# Nanobody mutations against a gamma-glutamylcyclotransferase AIG2-like protein

The target is a gamma-glutamylcyclotransferase AIG2-like domain-containing protein from Bacteroidota.

Target sequence: MESKYLFVYGSLLSGFKNPAYEYIARYFEFVGPATAPGTLYDLGDYPAATPDDATHQIVGELYKIRNEHQLSFAIAQLDDYEGVNPEQGETPNYKRALSNISYDHNDVSAWVYWFNHNISDKPIVASGDVLEYLKAKTENNQY

Starting nanobody, numbered sequentially along its chain: QVQLVESGGGLVQPGRSLRLSCAASGYTYSINLMAWYRQAPGKQRELVASIIRSGNTDYADSVKGRFTISRDNGKNTVYLQMNSLKPEDTAVYYCNVKNSYYWGQGTQVTVSS

Here is the predicted structure of the unmutated complex.
């Protein structure tokens, strides 16, 4: 299965300006805000999300490849940044999979980087919104 | 409870070198992407260099050939060797990691005669 779309919800969001976002902005154009079927969990130090077809949603951003001929290269770079292909014998922290993304009242099949460890025992972040989580965490956590 | 602690900044003359360090602690899972950023007064924070766990690196054009990023995976520590420093390199330098949504206080680098 292939897709021209990428959904991001965490550190890859446009507001964080991390190295992976630079590759996103270079190769993908912003389509708009969107949601994915998944559950956001509070790991204590940062949030992480896993796919879920239940009632929970992840708030994020939808992107589309600018030039389709560059899709494989752009995705390979993001896979490296997300650690999808780790050293031999290591378990990757993230896996890339297609998910049905809700955008503008329609479903769009898009690539998503999902957390690749069992975290079902962690507290749920009900909003599904990493930015809301970070705001609440900053207000409550002082050195 | 995750922390990023930058160190190694200072005041140096043009043409000299500095080595920055950043220790990342409190993470349960391995850190794949580590990076250095900088912010000069009145400017936006910009990416300087990045390195992933396998050792692949990337650099901003303004620092290629002068700066070298490296890491110690066992210590979750990233370094920035800064050679041939120029006044334009004056900034607060910050490290960041893929899963960190917070910025530390950074370390000041001032290049002035």
């Amino acid at each position: 299965m292939e897709s021209k779309y990428l959904f991001v919800y965490g550190s890859l969001l446009s507001g964080f300006k991390n190295p992976a976002y630079e590759y996103i902005a270079r190769y993908f154009e912003f389509v708009g805000p969107a949601t994915a079927p998944g559950t956001l969990y509070d790991l204590g130090d940062y949030p992480a999300a896993t796919p879920d077809d239940a009632t929970h949603q992840i708030v994020g951003e939808l992107y589309k490849i600018r030039n389709e001929h560059q899709l494989s290269f752009a995705i390979a770079q993001l896979d490296d940044y997300e650690g999808v292909n780790p050293e031999q014998g290591e378990t990757p922290n993230y896996k890339r999979a297609l998910s049905n993304i809700s955008y503008d009242h329609n479903d769009v099949s898009a690539w998503v980087y999902w957390f690749n460890h069992n975290i079902s025992d962690k507290p749920i972040v009900a909003s599904g919104d990493v930015l809301e989580y970070l705001k609440a965490k900053t207000e409550n956590n002082q050195y | 409870q995750v922390q990023l602690v930058e160190s190694g900044g200072g005041l140096v003359q043009p043409g000299r070198s500095l080595r920055l360090s950043c220790a990342a602690s409190g993470y349960t899972y391995s850190i794949n992407l580590m990076a250095w950023y900088r912010q000069a007064p009145g400017k936006q924070r910009e990416l300087v260099a990045s390195i992933i766990r396998s050792g692949n690196t990337d650099y901003a054009d303004s620092v290629k050939g002068r700066f070298t990023i490296s890491r110690d995976n066992g210590k979750n520590t990233v370094y920035l060797q800064m050679n041939s420093l120029k006044p334009e390199d004056t900034a607060v330098y910050y490290c960041n990691v893929k899963n960190s949504y917070y910025w530390g206080q950074g370390t000041q680098v001032t290049v002035s005669s």

All structures and binding outcomes here are computed predictions, not measurements.

## CDR3 and the neighbouring loops

Round 1. How does L33R/Y102L change binding to the target?

Prediction: It erodes binding severely. In the starting design, binder L33 in CDR1 rests on target P19 and Y81, while Y102 in CDR3 only grazes the target. The variant has no reliable docked structure. Placing a charge against proline and tyrosine rings is a plausible cause, though Y102L may contribute. The starting design remains the incumbent.

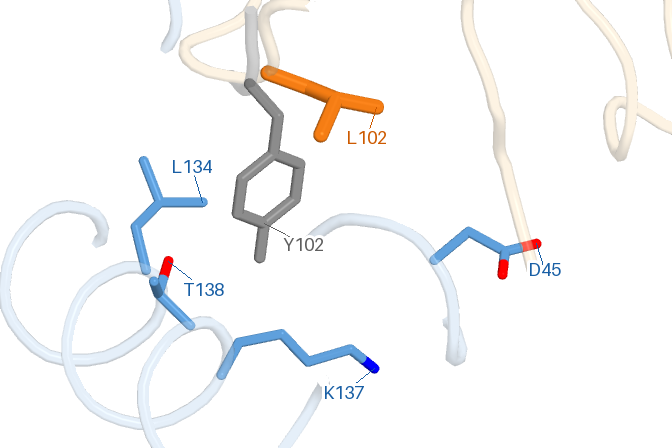
Y102L overlaid on the earlier pose near target D45, L134, K137 and T138, with the old side chain gray, the new one orange and target residues blue. Here and below, any dashes link polar atoms that lie close in one sampled model; only those that persist from model to model count as bonds in the text.

Round 2. What verdict describes the binding consequence of I52Q/K98Y?

Prediction: Decline. In CDR2, glutamine keeps the contacts of binder I52 with target D80 and Y81. In CDR3, binder K98 forms a salt bridge with target E82 and hydrogen bonds with S11, whereas tyrosine lies against target L12 and E82 and offers E82 only a neutral hydrogen bond. The lost charge pair and S11 bonds may explain the drop, but I52Q is not cleared. Neither mutation is kept.

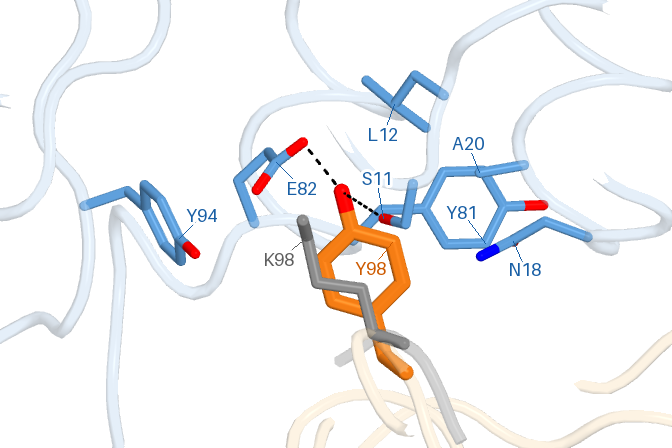
K98Y with target residues including S11, L12 and E82.

Round 3. If we make Y101W/Y102D, do we lose affinity?

Prediction: No, affinity is about the same. Binder Y101 nestles among target G10, S11, F16, Y46, P47, V130 and L134, and hydrogen-bonds to the S11 backbone. Tryptophan retains Y46, P47, V130 and L134 but shifts toward target D42, D45 and Y133, making a backbone hydrogen bond with D45. Binder K98 loses a bond to S11, and D102 stays peripheral. The pocket seems to accept another large aromatic through an even trade of contacts. The incumbent stands.

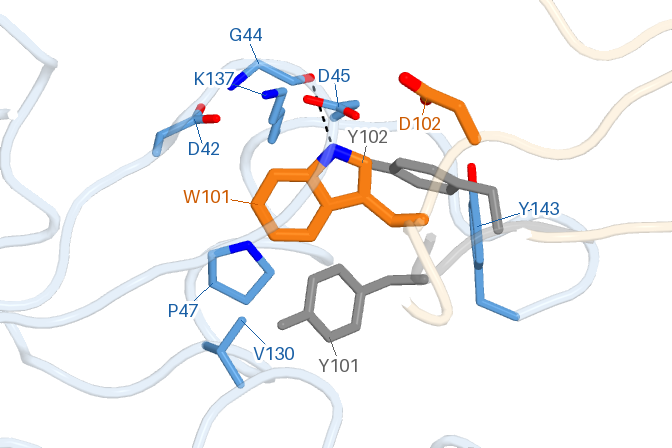
Y101W/Y102D with target residues including D42, D45, P47 and V130.

Round 4. Briefly, what does G26Y/N99D do to binding?

Prediction: It leaves binding essentially as is. Binder position 26 in CDR1 goes from no lasting contact to brushing target D45. Aspartate at binder 99, similar in shape to asparagine, still leans on target Y46 and hydrogen-bonds to Y94, so a charge appears tolerable here. Neither mutation is kept.

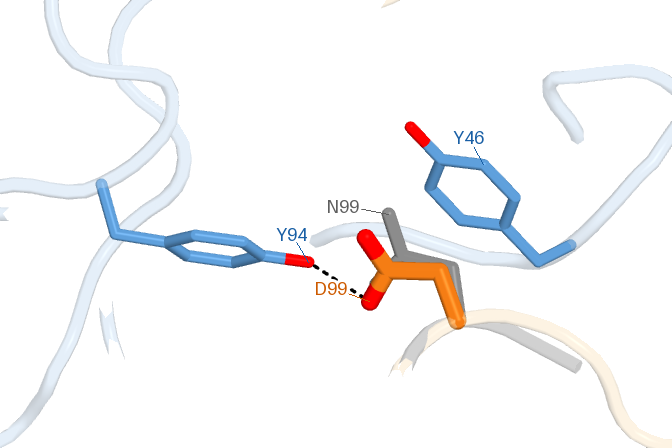
N99D with target Y46 and Y94.

Round 5. What is the binding consequence of S50I/N99M?

Prediction: Decline. Binder S50 in CDR2 touches target P19, and N99 hydrogen-bonds to target Y94, but the variant cannot be placed with confidence. Methionine is a poor hydrogen-bond partner, and isoleucine may crowd P19; either could be responsible. The incumbent stays.

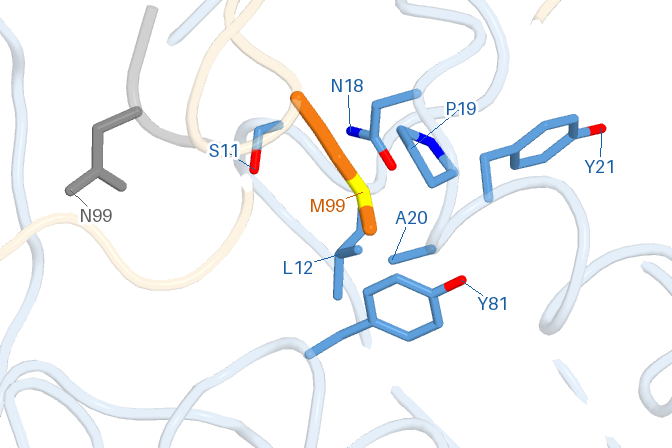
N99M overlaid on the earlier pose, with target residues including S11, N18, P19 and Y81.

Round 6. Does Y29I/Y101F cost us affinity?

Prediction: Yes, affinity falls. The variant's placement is uncertain, so only what is removed can be described. Isoleucine takes away the CDR1 ring that lies on target F115 and H117. Phenylalanine keeps a ring at binder 101 but lacks a polar group for the target S11 backbone. Either loss could matter, and both mutations are dropped.

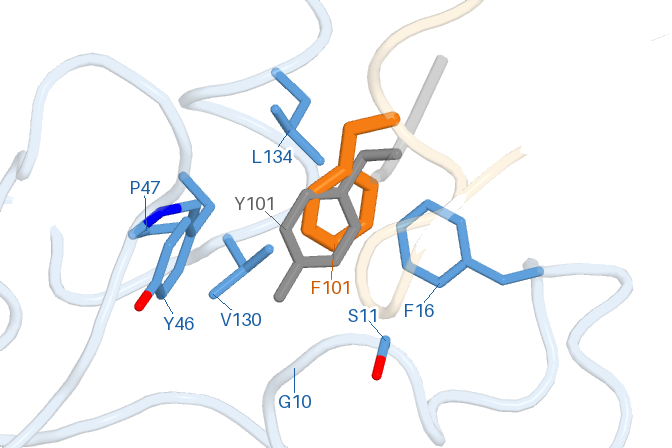
Y101F with target residues including S11, F16, Y46 and L134.

## The CDR2 edge

Round 7. How does S54T/D58N affect binding?

Prediction: It leaves binding about where it is. Before and after, binder position 54 only skims target E87, and position 58 only skims target Y81. Conservative changes at such loose contacts probably have little to gain or lose. The incumbent is unchanged.

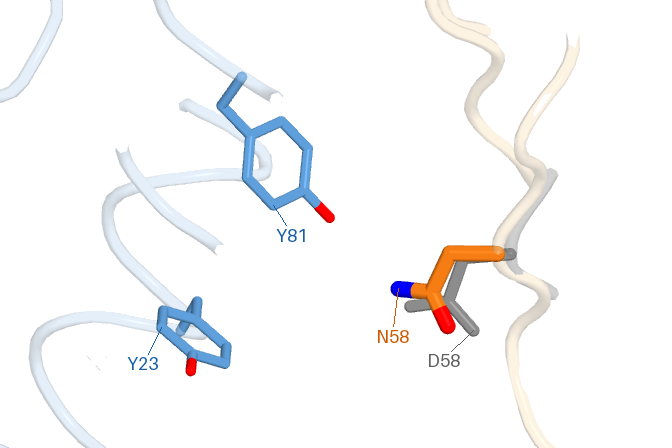
D58N with target Y23 and Y81.

Round 8. What verdict sums up the binding change for S50T/D58H?

Prediction: Negligible. Binder S50 sits against target P19, while threonine makes only glancing contact with P19 and Y81. Histidine at binder 58 is as marginal to target Y81 as aspartate. Neither appears to add a useful contact, and neither is kept.

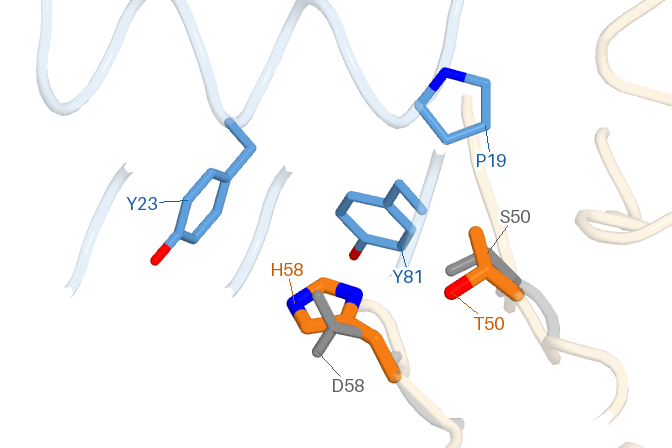
S50T/D58H with target P19, Y23 and Y81.

## CDR1 position 30 and its companions

Round 9. If we make Y29F/S30R, do we lose affinity?

Prediction: No, affinity is roughly preserved. Binder F29 still covers target F115 and H117 and adds L43 and I119, suggesting that the ring matters more than the hydroxyl. Binder S30 hydrogen-bonds to target N93; arginine keeps the backbone bond to N93, forms a salt bridge with E90 and bonds to the T91 backbone. Binder Y27 also settles on target D45. The contacts do not explain why these additions bring no gain. The incumbent stays.

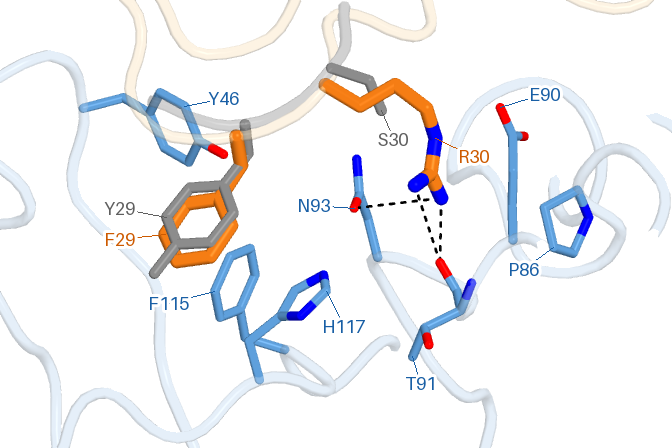
Y29F/S30R with target residues including E90, N93, F115 and H117.

Round 10. Briefly, how does S30D/Y101D change binding?

Prediction: It erodes binding severely, and no dependable pose emerges. Aspartate at binder 101 replaces the ring in a largely hydrophobic pocket with a small charged group. At binder 30, it puts a negative charge near target E90. Both look unfavorable, and their effects cannot be separated. Both are discarded.

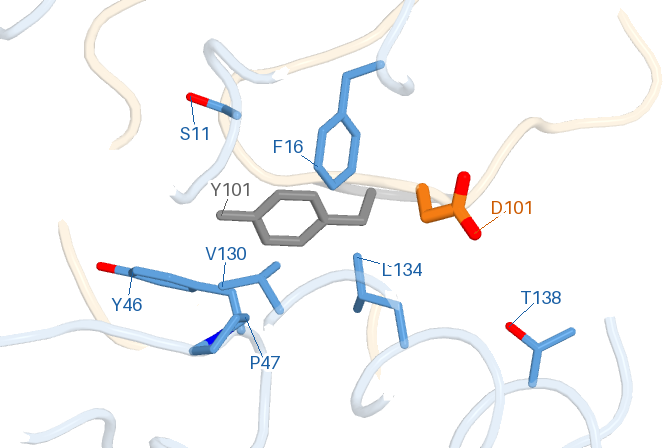
Y101D with target residues including F16, Y46, V130 and L134.

Round 11. What is the binding consequence of S30R/S50V?

Prediction: Improvement. Binder R30 again reaches target E90 and the T91 backbone while holding its backbone bond to N93. Valine at binder 50 keeps serine's contact with target P19, with a nonpolar surface that should suit proline better. Binder N56 gains a hydrogen bond to target D80. Since S30R brings no net gain alongside Y29F, valine or the combination may be what counts, though neither mutation is tested alone. S30R/S50V becomes the incumbent.

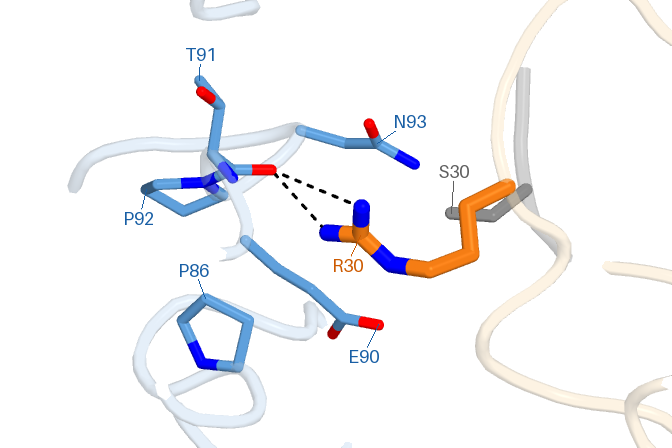
S30R with target residues including E90, T91 and N93.

## Around target P19, D80 and Y81

Round 12. If we add L33W/S54N, do we lose affinity?

Prediction: No, we gain a great deal. Binder W33 covers target P19 and Y81, as leucine does, and extends to N18. Binder position 54 goes from grazing target D80 to hydrogen-bonding with it. Framework Y37 now presses on target K17, although binder D58 sits near the like-charged target E22. A broader ring on the nonpolar patch and a donor for the carboxylate both make chemical sense, and the credit cannot be divided. The incumbent now carries S30R/L33W/S50V/S54N.

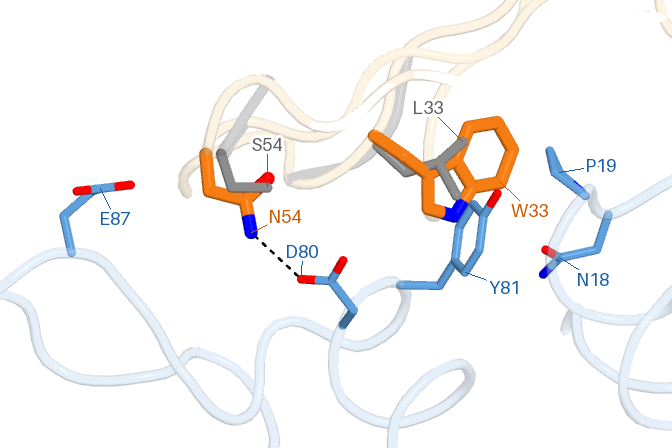
L33W/S54N with target residues including N18, P19, D80 and Y81.

Round 13. What does Y27F/A35P do to binding?

Prediction: It erodes binding sharply. Both CDR1 positions are marginal: binder 27 moves from brushing target Y46 to brushing D45, and binder 35 loses its faint contact with target P19. Elsewhere, binder Y37 loses its packing and backbone hydrogen bond with target K17, and K98 no longer packs against target E82. Proline may distort the strand supporting these residues, but Y27F could also contribute. The incumbent stays.

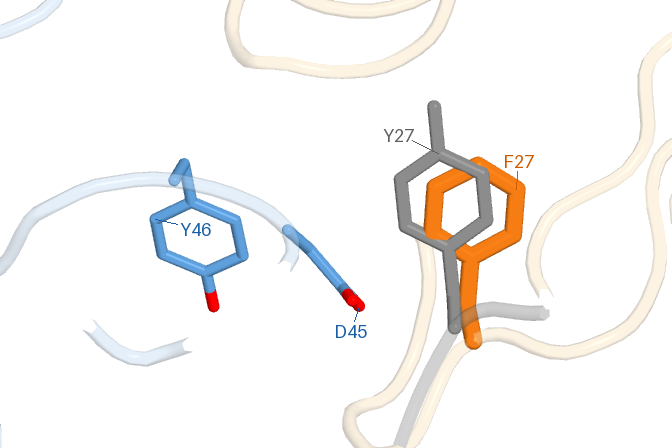
Y27F with target D45 and Y46.

Round 14. Which word describes the binding consequence of Y27F/N56M?

Prediction: Decline, and a steep one. Binder M56 lies on target Y81 in place of asparagine's hydrogen bond to D80, and the pose shifts. Binder N54 also loses D80, while W33 and V50 come off Y81. New contacts of binder K98 with target Y46 and N99 with target F16 apparently do not compensate. Losing the D80 bonds is a plausible cause, yet F27, again just brushing target D45, appears in both this round and the previous one and remains suspect. Neither mutation is kept.

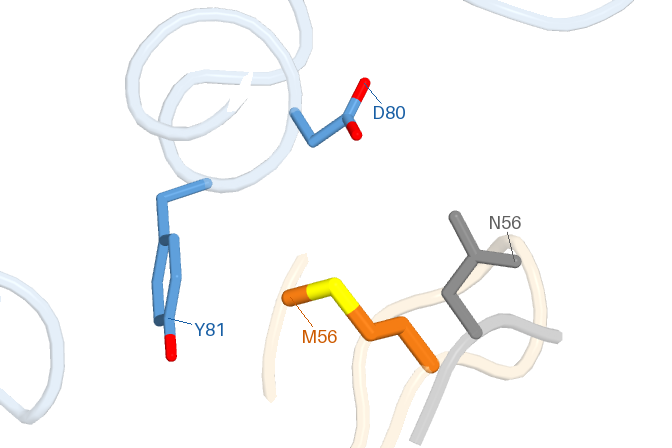
N56M with target D80 and Y81.

Round 15. Does N32I/Y102P cost us affinity?

Prediction: Yes, affinity falls steeply, and the variant has no trustworthy pose. Binder N32 in CDR1 hydrogen-bonds to the backbone of target D80 and Y81, which an isoleucine side chain cannot do. Binder Y102 hardly meets the target, but proline there could bend CDR3 beside Y101. The incumbent is retained.

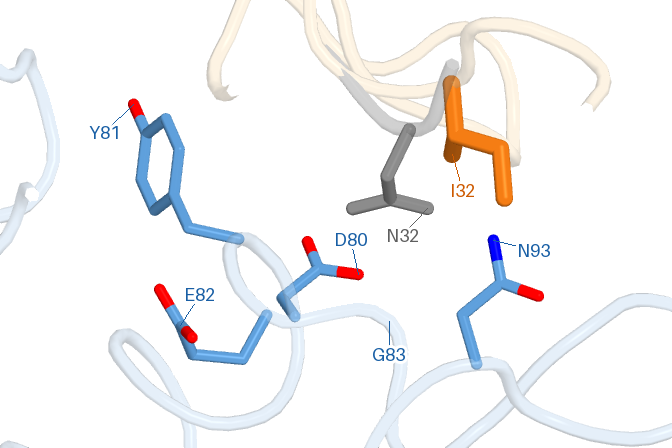
N32I overlaid on the earlier pose, with target residues including D80, Y81 and G83.

Round 16. Briefly, how does N32Y/D58E change binding?

Prediction: It erodes binding heavily. Tyrosine at binder 32 gives up the bonds to the target D80 and Y81 backbone and lies on G83, P86 and N93. The pose moves, separating binder V50 from target Y81 and N56 from D80. At binder 58, glutamate leaves target E22 and just reaches Q77. Both replacements of N32 accompany large losses, suggesting that its small amide is an anchor, though neither is tested alone. The incumbent stays.

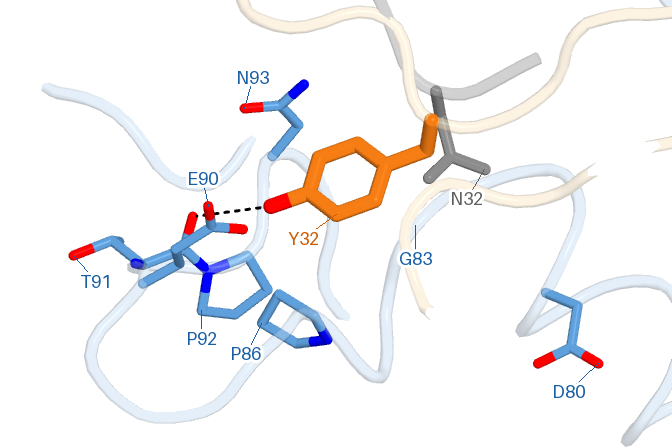
N32Y with target residues including D80, G83, P86 and N93.

## What this target wants

The best design is the round 12 incumbent, S30R/L33W/S50V/S54N, predicted to bind far better than the start through a confidently modelled interface.

Final sequence: QVQLVESGGGLVQPGRSLRLSCAASGYTYRINWMAWYRQAPGKQRELVAVIIRNGNTDYADSVKGRFTISRDNGKNTVYLQMNSLKPEDTAVYYCNVKNSYYWGQGTQVTVSS

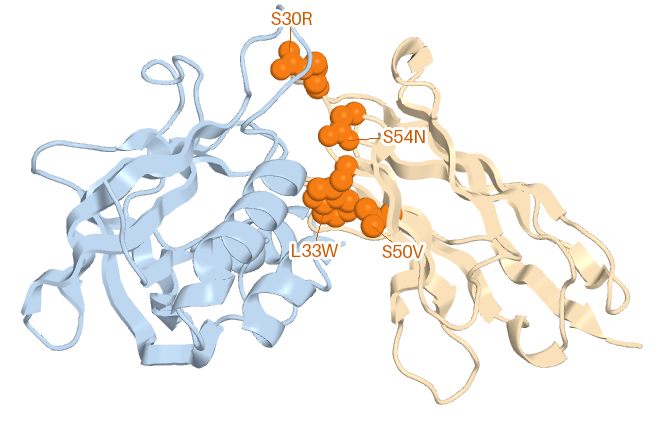
The final complex, with the target pale blue, the binder pale orange and side chains that differ from the start as orange spheres.

The predictions favor nonpolar cover for target P19 and Y81, from a broad ring at binder 33 and a compact valine at 50, supported by I52 and framework L47. Beside this patch they favor amides: binder N32 for the target D80 and Y81 backbone, and N54 and N56 for D80. Framework Y37 holds target K17.

Positive side chains suit the target's glutamates, with binder R30 and R53 at E90 and K98 at E82. In CDR3, the predictions favor tyrosine or tryptophan at 101 for the pocket around target Y46, P47, V130 and L134, and asparagine or aspartate at 99 for target Y94. Binder 29 suits an aromatic ring against target F115 and H117.

The changes to avoid are inferred from paired mutations: charge at binder 33 or 101, aspartate at 30, loss of the amides at 32 and 56, loss of the lysine at 98, proline at 35 or 102, and possibly phenylalanine at 27.